Designing a nanobody against HutD

The target is the histidine utilization protein HutD: MTAAPMAAIPDHSRGDTAPSTSMRIVRGAALAAAPWKNGGGVTREVAVHPPGAGFDNFVWRVSVADVERSGPFSRFAGVDRTLVLLAGAGMQIADARGMAQTSLTAPFAFVQFPGELAIDAALVDGPTRDLNIMLRRGLATSAVELWHGPGEHRLDADTVLVFCAEGPIELTDGEGAFVRLDTMDTLRVDGARAWHCTVTGGGSAVAIGIRGAC

The starting nanobody, numbered sequentially along its chain: QVQLVESGGGLVQAGDSLRLACAASGILFILQTVGWFRQAPGKEREYIARINWSGTQTYYADSVKGRYTISRDNAKNTAYLQMNSLKPEDTANYYCAAGGRLSDRDRAEAWDYWGQGTQVTVSS

Backbone model:
Amino acid sequence: MTAAPMAAIPDHSRGDTAPSTSMRIVRGAALAAAPWKNGGGVTREVAVHPPGAGFDNFVWRVSVADVERSGPFSRFAGVDRTLVLLAGAGMQIADARGMAQTSLTAPFAFVQFPGELAIDAALVDGPTRDLNIMLRRGLATSAVELWHGPGEHRLDADTVLVFCAEGPIELTDGEGAFVRLDTMDTLRVDGARAWHCTVTGGGSAVAIGIRGAC
Amino acid sequence: QVQLVESGGGLVQAGDSLRLACAASGILFILQTVGWFRQAPGKEREYIARINWSGTQTYYADSVKGRYTISRDNAKNTAYLQMNSLKPEDTANYYCAAGGRLSDRDRAEAWDYWGQGTQVTVSS
């Protein structure tokens, strides 16, 4: 068990000359809840690129959904999706004809699929909370990792998101900046070139490195 | 019910090539990360390679990098392992695996579904 440094000060990293790294915390408590029209759940957008993009023009979008009813997945032409189970008993995912099934039921179980796929979710026992990563095909790629407990991590991406799935998480980046994340908080690191951090504590995070295709 | 069925194993000589196939049924194959493992007698299963759902990201263990190529054909619900420049050390029962969790993919415990295996024997 590692004690946090006494001199650590939680802050965002300061940008300066190019290439520059910037860090900010997106607090879970500040995320805007967007109920679905059908009443089957609530989505909270964690991050999007470019800033302010909607469903018609995002390059990538990361959100957390509370799924309260079984039903079909929304279809998103030209989008690749990653879905990670964060909480709840999970779901069975089936093609529209019910002929084949895949379970999403273990902690941090995940699936990746084209957004055009016609699939349905059947909740196993009550609601789920899911992390959803959407990438416009051909414009962005991602690498997704699960971090448990203390560790050292290196990522190299245009943007890194460290989503705190089970808090608290304390981390120090390679320049000594100290960050504390509670459950549903996200650290966003833009310009994450050879980005390094050390994590302390027993929490869990989903770390997402996103690169543009060009 | 989920089935993964490996085929294509056999006896070959050192330096030869061999292609294994893993045919899947009963699961939504396109949602699956697919991996290959091998197991020599008395040893733990050894991670070999994995491929993401679209086939655009592949990963290899150092012991086979440059000699093995993983691929998939989602229309046929089948993954493949092309093995080139085979060595006697490659002799093992080869297993395909699918699904699983986000981390520790080089460990057998991270995978949900397994085939029964196909034997590859490389003579010197």
């Amino acid at each position: 068990m590692t004690a946090a440094p006494m001199a650590a000060i939680p802050d965002h990293s300061r940008g300066d000359t190019a290439p520059s790294t910037s860090m900010r915390i997106v607090r879970g408590a500040a995320l805007a809840a967007a109920p679905w029209k059908n009443g089957g759940g609530v989505t909270r957008e964690v991050a999007v690129h470019p800033p302010g993009a909607g469903f018609d023009n995002f390059v990538w979008r990361v959100s957390v959904a509370d799924v309260e009813r079984s039903g079909p997945f929304s279809r998103f032409a030209g989008v690749d999706r990653t879905l990670v189970l964060l909480a709840g008993a999970g779901m069975q995912i089936a093609d529209a004809r019910g002929m084949a099934q895949t379970s999403l039921t273990a902690p941090f179980a995940f699936v990746q699929f084209p957004g055009e796929l016609a699939i349905d979710a059947a909740l196993v026992d009550g609601p789920t909370r899911d992390l959803n990563i959407m990438l416009r095909r051909g414009l962005a790629t991602s690498a997704v990792e699960l971090w448990h407990g203390p560790g050292e991590h290196r990522l190299d991406a245009d943007t890194v998101l460290v989503f705190c799935a089970e808090g608290p998480i304390e981390l120090t980046d390679g320049e000594g900046a100290f960050v504390r994340l509670d459950t549903m908080d996200t650290l966003r690191v833009d310009g994450a070139r050879a980005w390094h951090c050390t994590v302390t504590g027993g929490g869990s995070a989903v770390a997402i490195g996103i690169r543009g295709a060009c | 019910q989920v089935q993964l069925v490996e085929s294509g194993g056999g006896l070959v000589q050192a330096g030869d090539s061999l292609r294994l196939a893993c045919a899947a049924s009963g699961i939504l194959f396109i949602l699956q990360t697919v991996g290959w493992f091998r197991q020599a007698p008395g040893k733990e299963r050894e991670y070999i390679a994995r491929i993401n759902w679209s086939g655009t990201q592949t990963y290899y263990a150092d012991s086979v990098k440059g000699r093995y190529t993983i691929s998939r054909d989602n229309a046929k619900n089948t993954a493949y392992l092309q093995m080139n420049s085979l060595k006697p050390e490659d002799t093992a029962n080869y297993y395909c695996a699918a699904g699983g969790r986000l981390s520790d993919r080089d460990r057998a415990e991270a995978w949900d579904y397994w085939g029964q295996g196909t034997q590859v024997t490389v003579s010197s």

All structures here are modelled, so every effect on binding is a prediction rather than a measurement.

Problem: Binder S103 in CDR3 rests against target L146. What does S103Y do?

Solution: Computed binding is essentially unchanged, so the starting design remains the baseline. Tyrosine still touches L146, but binder G26 loses its backbone hydrogen bond to target Q101, and binder R105 leaves target F110.

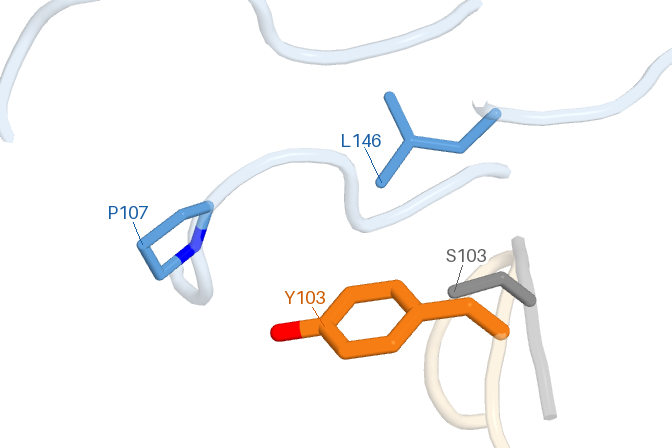
S103Y near target P107 and L146, with the old side chain gray, the new one orange and target residues blue. In every panel, a dashed line is a polar contact in that particular model; the text follows the consensus of the predictions, so the two can differ.

Problem: In CDR1, binder L28 packs against target I93, A94, D95, A100 and T102 and hydrogen-bonds to T102 through its backbone, while binder I30 touches target P114 and L117. How does L28N/I30R fare?

Solution: The pair is predicted to be severely damaging and is dropped. No reliable binding mode emerges. Polar side chains probably suit these largely nonpolar contacts poorly, though this step cannot divide the blame.

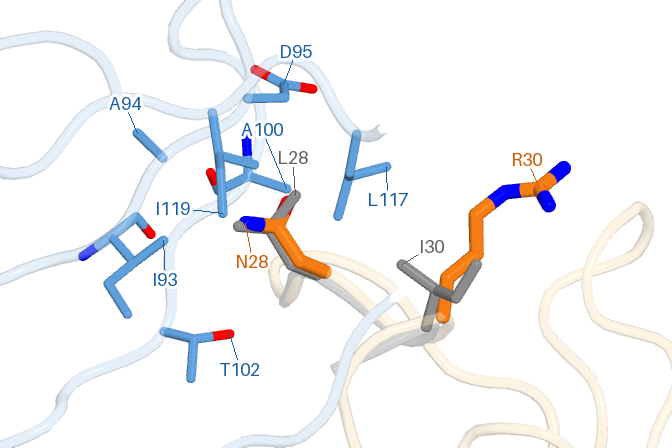
L28N/I30R overlaid on the baseline pose, near target I93, T102 and L117.

Problem: Binder G26 in CDR1 makes a backbone hydrogen bond with target Q101. What follows from G26T?

Solution: The calculation strongly disfavors it, and glycine stays. The nanobody has no convincing placement. A branched side chain may crowd the target or restrict a backbone shape that glycine adopts easily.

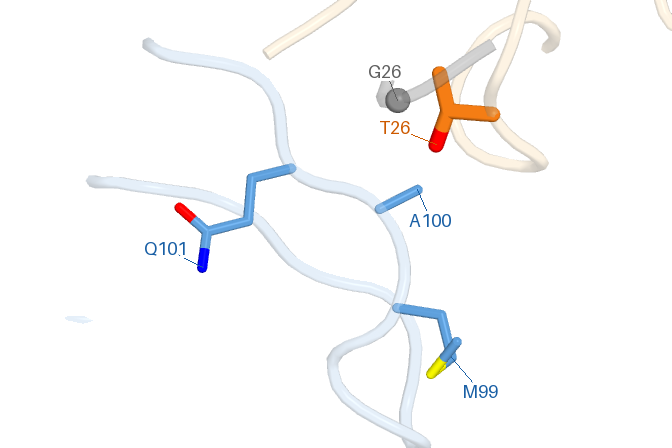
G26T overlaid on the baseline pose, beside target M99, A100 and Q101.

Problem: Binder L31 in CDR1 sits among target I93, T102, V111 and F113. What is the effect of L31K?

Solution: Computed binding goes down sharply, so the baseline stands. The pose becomes uncertain, plausibly because lysine brings a charge into a hydrophobic pocket with nothing to compensate it.

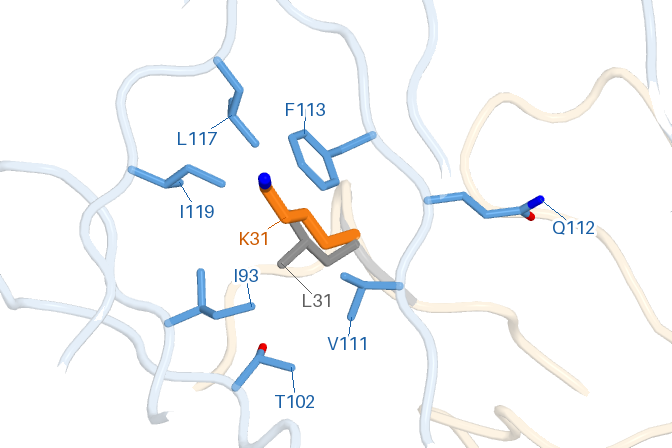
L31K overlaid on the baseline pose, among target I93, V111 and F113.

Problem: Binder L102 in CDR3 contacts target F110, V144, E145 and L146. What happens with L102A?

Solution: This substitution is predicted to destabilize the complex greatly and is discarded. The model finds no dependable pose. A methyl group likely leaves empty much of the space that leucine fills.

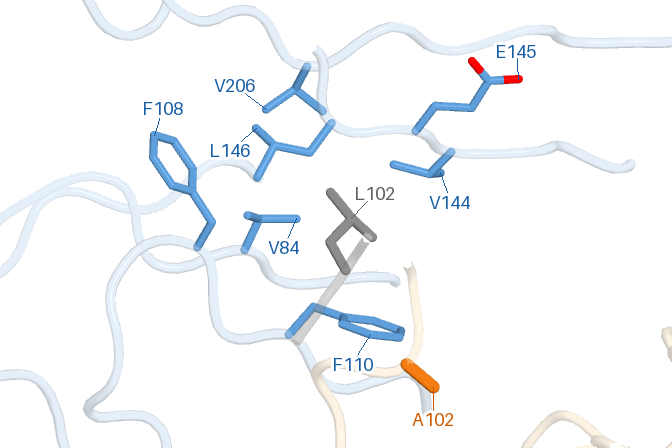
L102A overlaid on the baseline pose, near target F110, V144 and L146.

Problem: Binder Q32 in CDR1 hydrogen-bonds to target T102. How does Q32N compare?

Solution: The modelled interaction gets stronger, and N32 joins the baseline. Asparagine bonds to the same threonine, so the contacts alone do not explain the gain. Its shorter side chain may give up less freedom in making that bond.

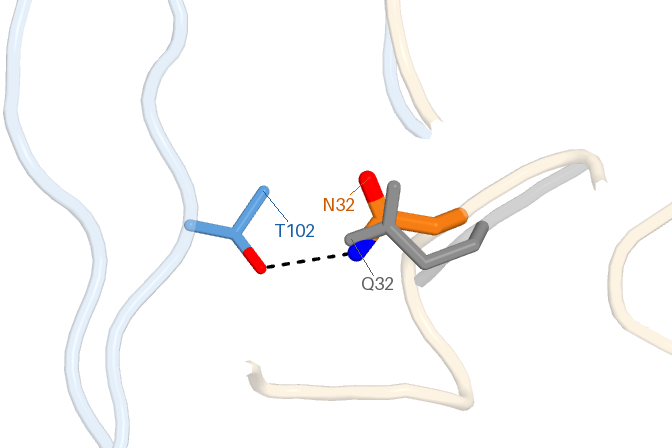
Q32N beside target T102.

Problem: Binder L102 now packs against target V84, F110, V144 and L146, with a backbone hydrogen bond to target F108. What does L102E bring?

Solution: Computed binding falls steeply, and leucine is retained. No trustworthy pose results. Burying a carboxylate among these hydrophobic side chains would probably cost its hydration and return little.

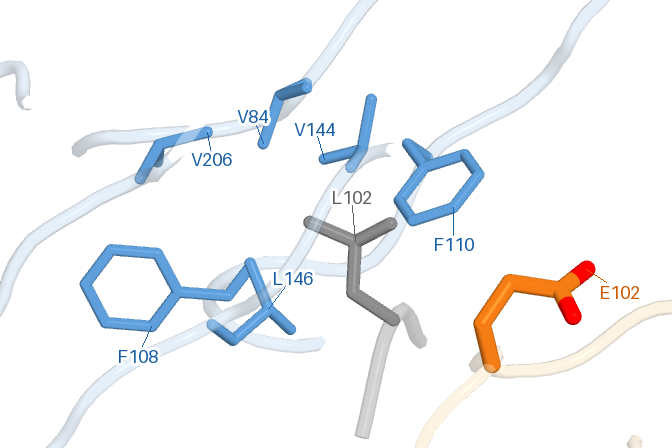
L102E among target V84, F110, V144 and L146.

Problem: Binder L31 still lies against target I93, T102, V111 and F113. What about L31Y?

Solution: Tyrosine is heavily disfavored by the calculation and is set aside. The complex cannot be modelled with confidence. Together with the lysine result, this suggests a pocket that accepts neither a charge nor a broad, rigid ring with a polar tip.

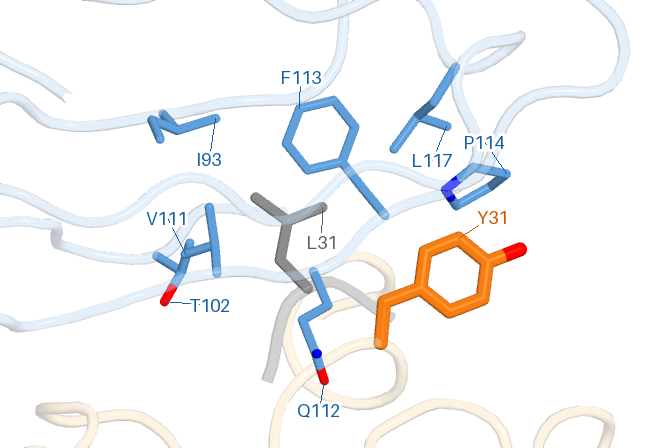
L31Y near target I93, V111 and F113.

Problem: Binder L28 touches target I93, A94, D95, A100 and Q101 and bonds to T102 through its backbone, while binder L31 keeps the same neighbors. What comes of L28I/L31M?

Solution: Computed binding goes up substantially, and both substitutions enter the baseline. I28 keeps leucine's contacts, adds packing against T102 and gains a backbone hydrogen bond with Q101. M31 gives up T102 but reaches target L117 and I119 while holding I93, V111 and F113. In CDR2, binder Q57 gains a hydrogen bond to the backbone of target S142.

Isoleucine's branching may favor an extended backbone suited to pairing with the target strand, and flexible, nonpolar methionine may follow the pocket's shape better. Neither is tested alone, so the credit belongs to the pair.

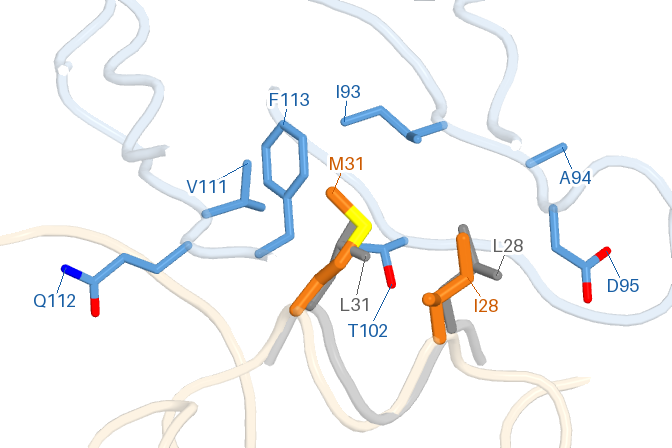
L28I/L31M near target I93, T102, V111 and F113.

Problem: Binder G26 retains its backbone bond to target Q101. What does G26S change?

Solution: The modelled interaction gets much weaker, so glycine remains. As with threonine, no credible pose is found. Since even serine is disfavored, the position probably needs glycine's backbone freedom or lack of a side chain.

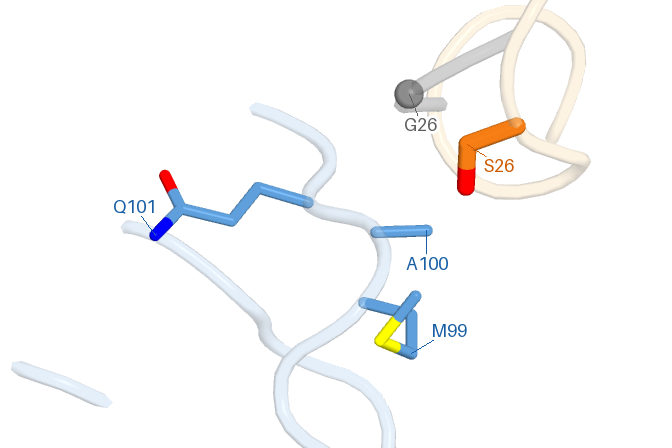
G26S overlaid on the baseline pose, beside target M99, A100 and Q101.

Problem: Binder I28 packs against target I93 to D95 and A100 to T102, bonding to Q101 and T102, while binder R105 in CDR3 only grazes target F110. How does I28A/R105I perform?

Solution: A large loss of binding is predicted, and neither is kept. A28 retains only its contact with A100 and the backbone bond to Q101, and I105 finds no lasting partner. Binder L102 and S103 both lose target L146. The reduced packing at position 28 is a likely cause, but R105I may contribute.

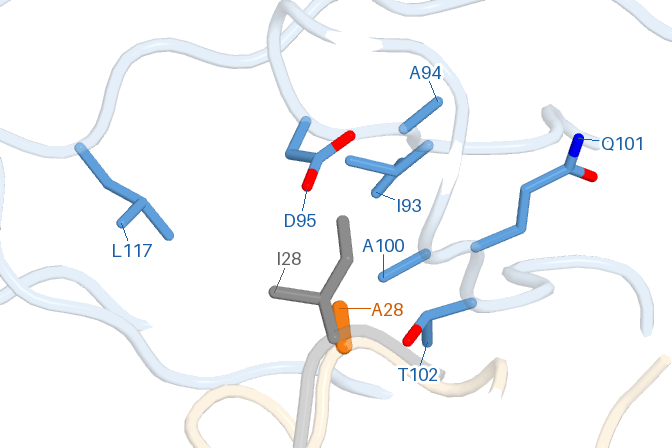
I28A near target I93, A100, Q101 and T102.

Problem: Binder L102 lies against target V84, F110, V144 and L146 and pairs its backbone with F108. What results from L102F?

Solution: The calculation disfavors it by a wide margin, leaving the baseline intact. Phenylalanine touches the same side chains, but the F108 bond disappears. So do the backbone bonds from binder G100 to target F110 and from binder I28 to target Q101, along with binder S103's contact with L146. The larger ring seems to push the nanobody out of alignment.

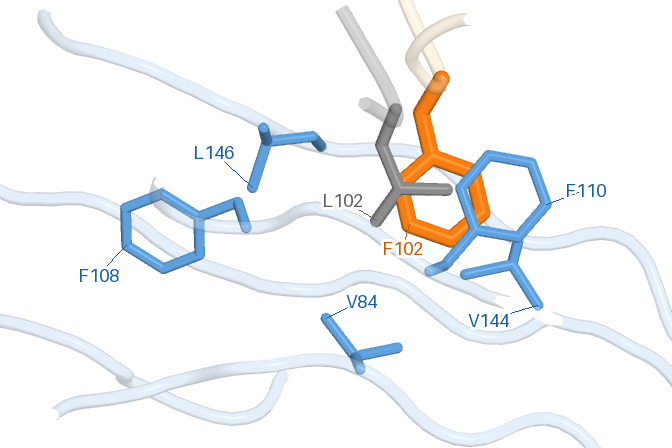
L102F among target V84, F108, F110, V144 and L146.

Problem: With binder L102 in those same contacts, what does L102I do?

Solution: Computed binding goes down, though less drastically, and leucine stays. Isoleucine keeps the hydrophobic neighbors and adds target E145, but the backbone bonds to target F108 and F110 vanish, as does binder S103's contact with L146. Since the two residues are isomers, shape evidently matters: branching next to the backbone may disturb the loop's pairing.

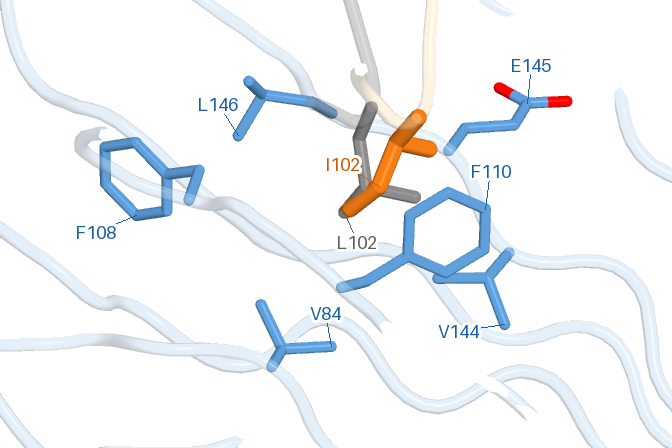
L102I near target F108, F110, E145 and L146.

Problem: Binder I28 spans target I93 to D95 and A100 to T102. What is the outcome of I28S?

Solution: Serine is predicted to be very damaging and is not adopted. The model settles on no reliable pose. In line with the paired steps involving asparagine and alanine, this position appears to need a sizeable hydrophobic side chain.

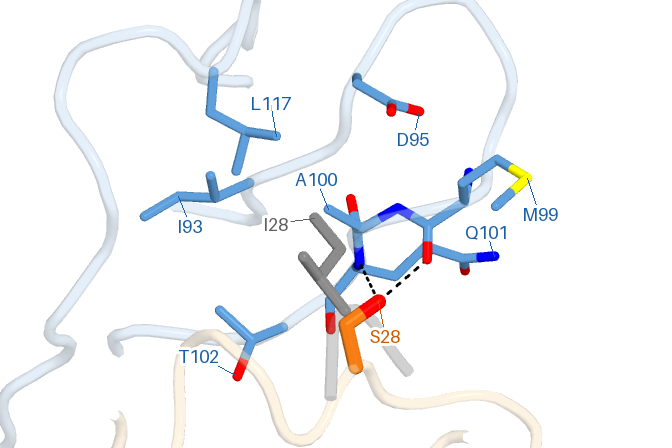
I28S overlaid on the baseline pose, near target I93, A100 and T102.

Problem: Binder S103 touches target L146. What does S103Y do on the present baseline?

Solution: It is predicted to stabilize the complex and is carried forward. The ring now packs against target F108 as well as L146, and the contacts lost in the first step are not shed this time. The intervening CDR1 substitutions may seat the nanobody so that tyrosine can reach its aromatic partner.

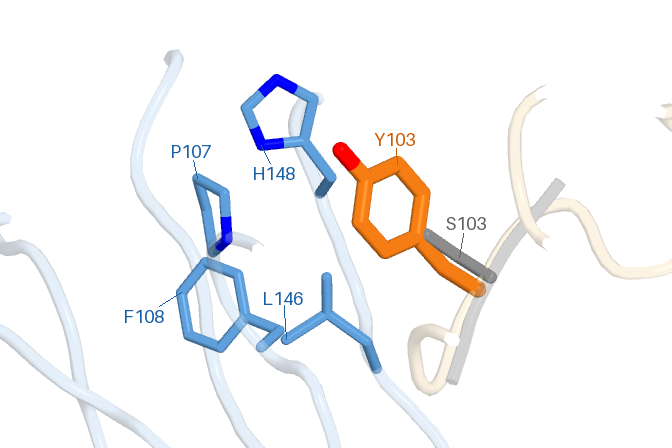
S103Y near target P107, F108, L146 and H148.

The best design carries L28I/L31M/Q32N/S103Y, with a confidently modelled interface and much stronger predicted binding than the start: QVQLVESGGGLVQAGDSLRLACAASGIIFIMNTVGWFRQAPGKEREYIARINWSGTQTYYADSVKGRYTISRDNAKNTAYLQMNSLKPEDTANYYCAAGGRLYDRDRAEAWDYWGQGTQVTVSS

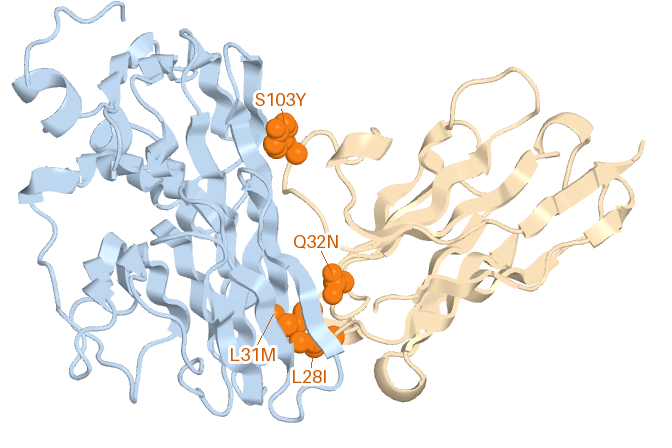
The whole final complex, with the target pale blue, the binder pale orange and side chains that differ from the start as orange spheres.

Against HutD, the predictions favor hydrophobic packing held in place by backbone hydrogen bonds. In binder CDR1, they favor glycine at 26 to pair with target Q101, isoleucine at 28 together with methionine at 31 to cover the surface around target I93, V111 and F113, and asparagine at 32 to bond with target T102. Binder I30 and W53 add packing around target P114, although neither is varied alone.

In binder CDR3, they favor leucine at 102 against target V84, F110, V144 and L146, with backbone bonds to target F108 and F110 preserved. Tyrosine at 103 is predicted to be advantageous alongside the CDR1 substitutions, but only tolerated without them.

The calculations argue against adding a side chain at binder position 26, small or polar residues at 28, a charge or a bulky ring at 31, and replacements at 102 that are smaller, larger, charged or differently branched.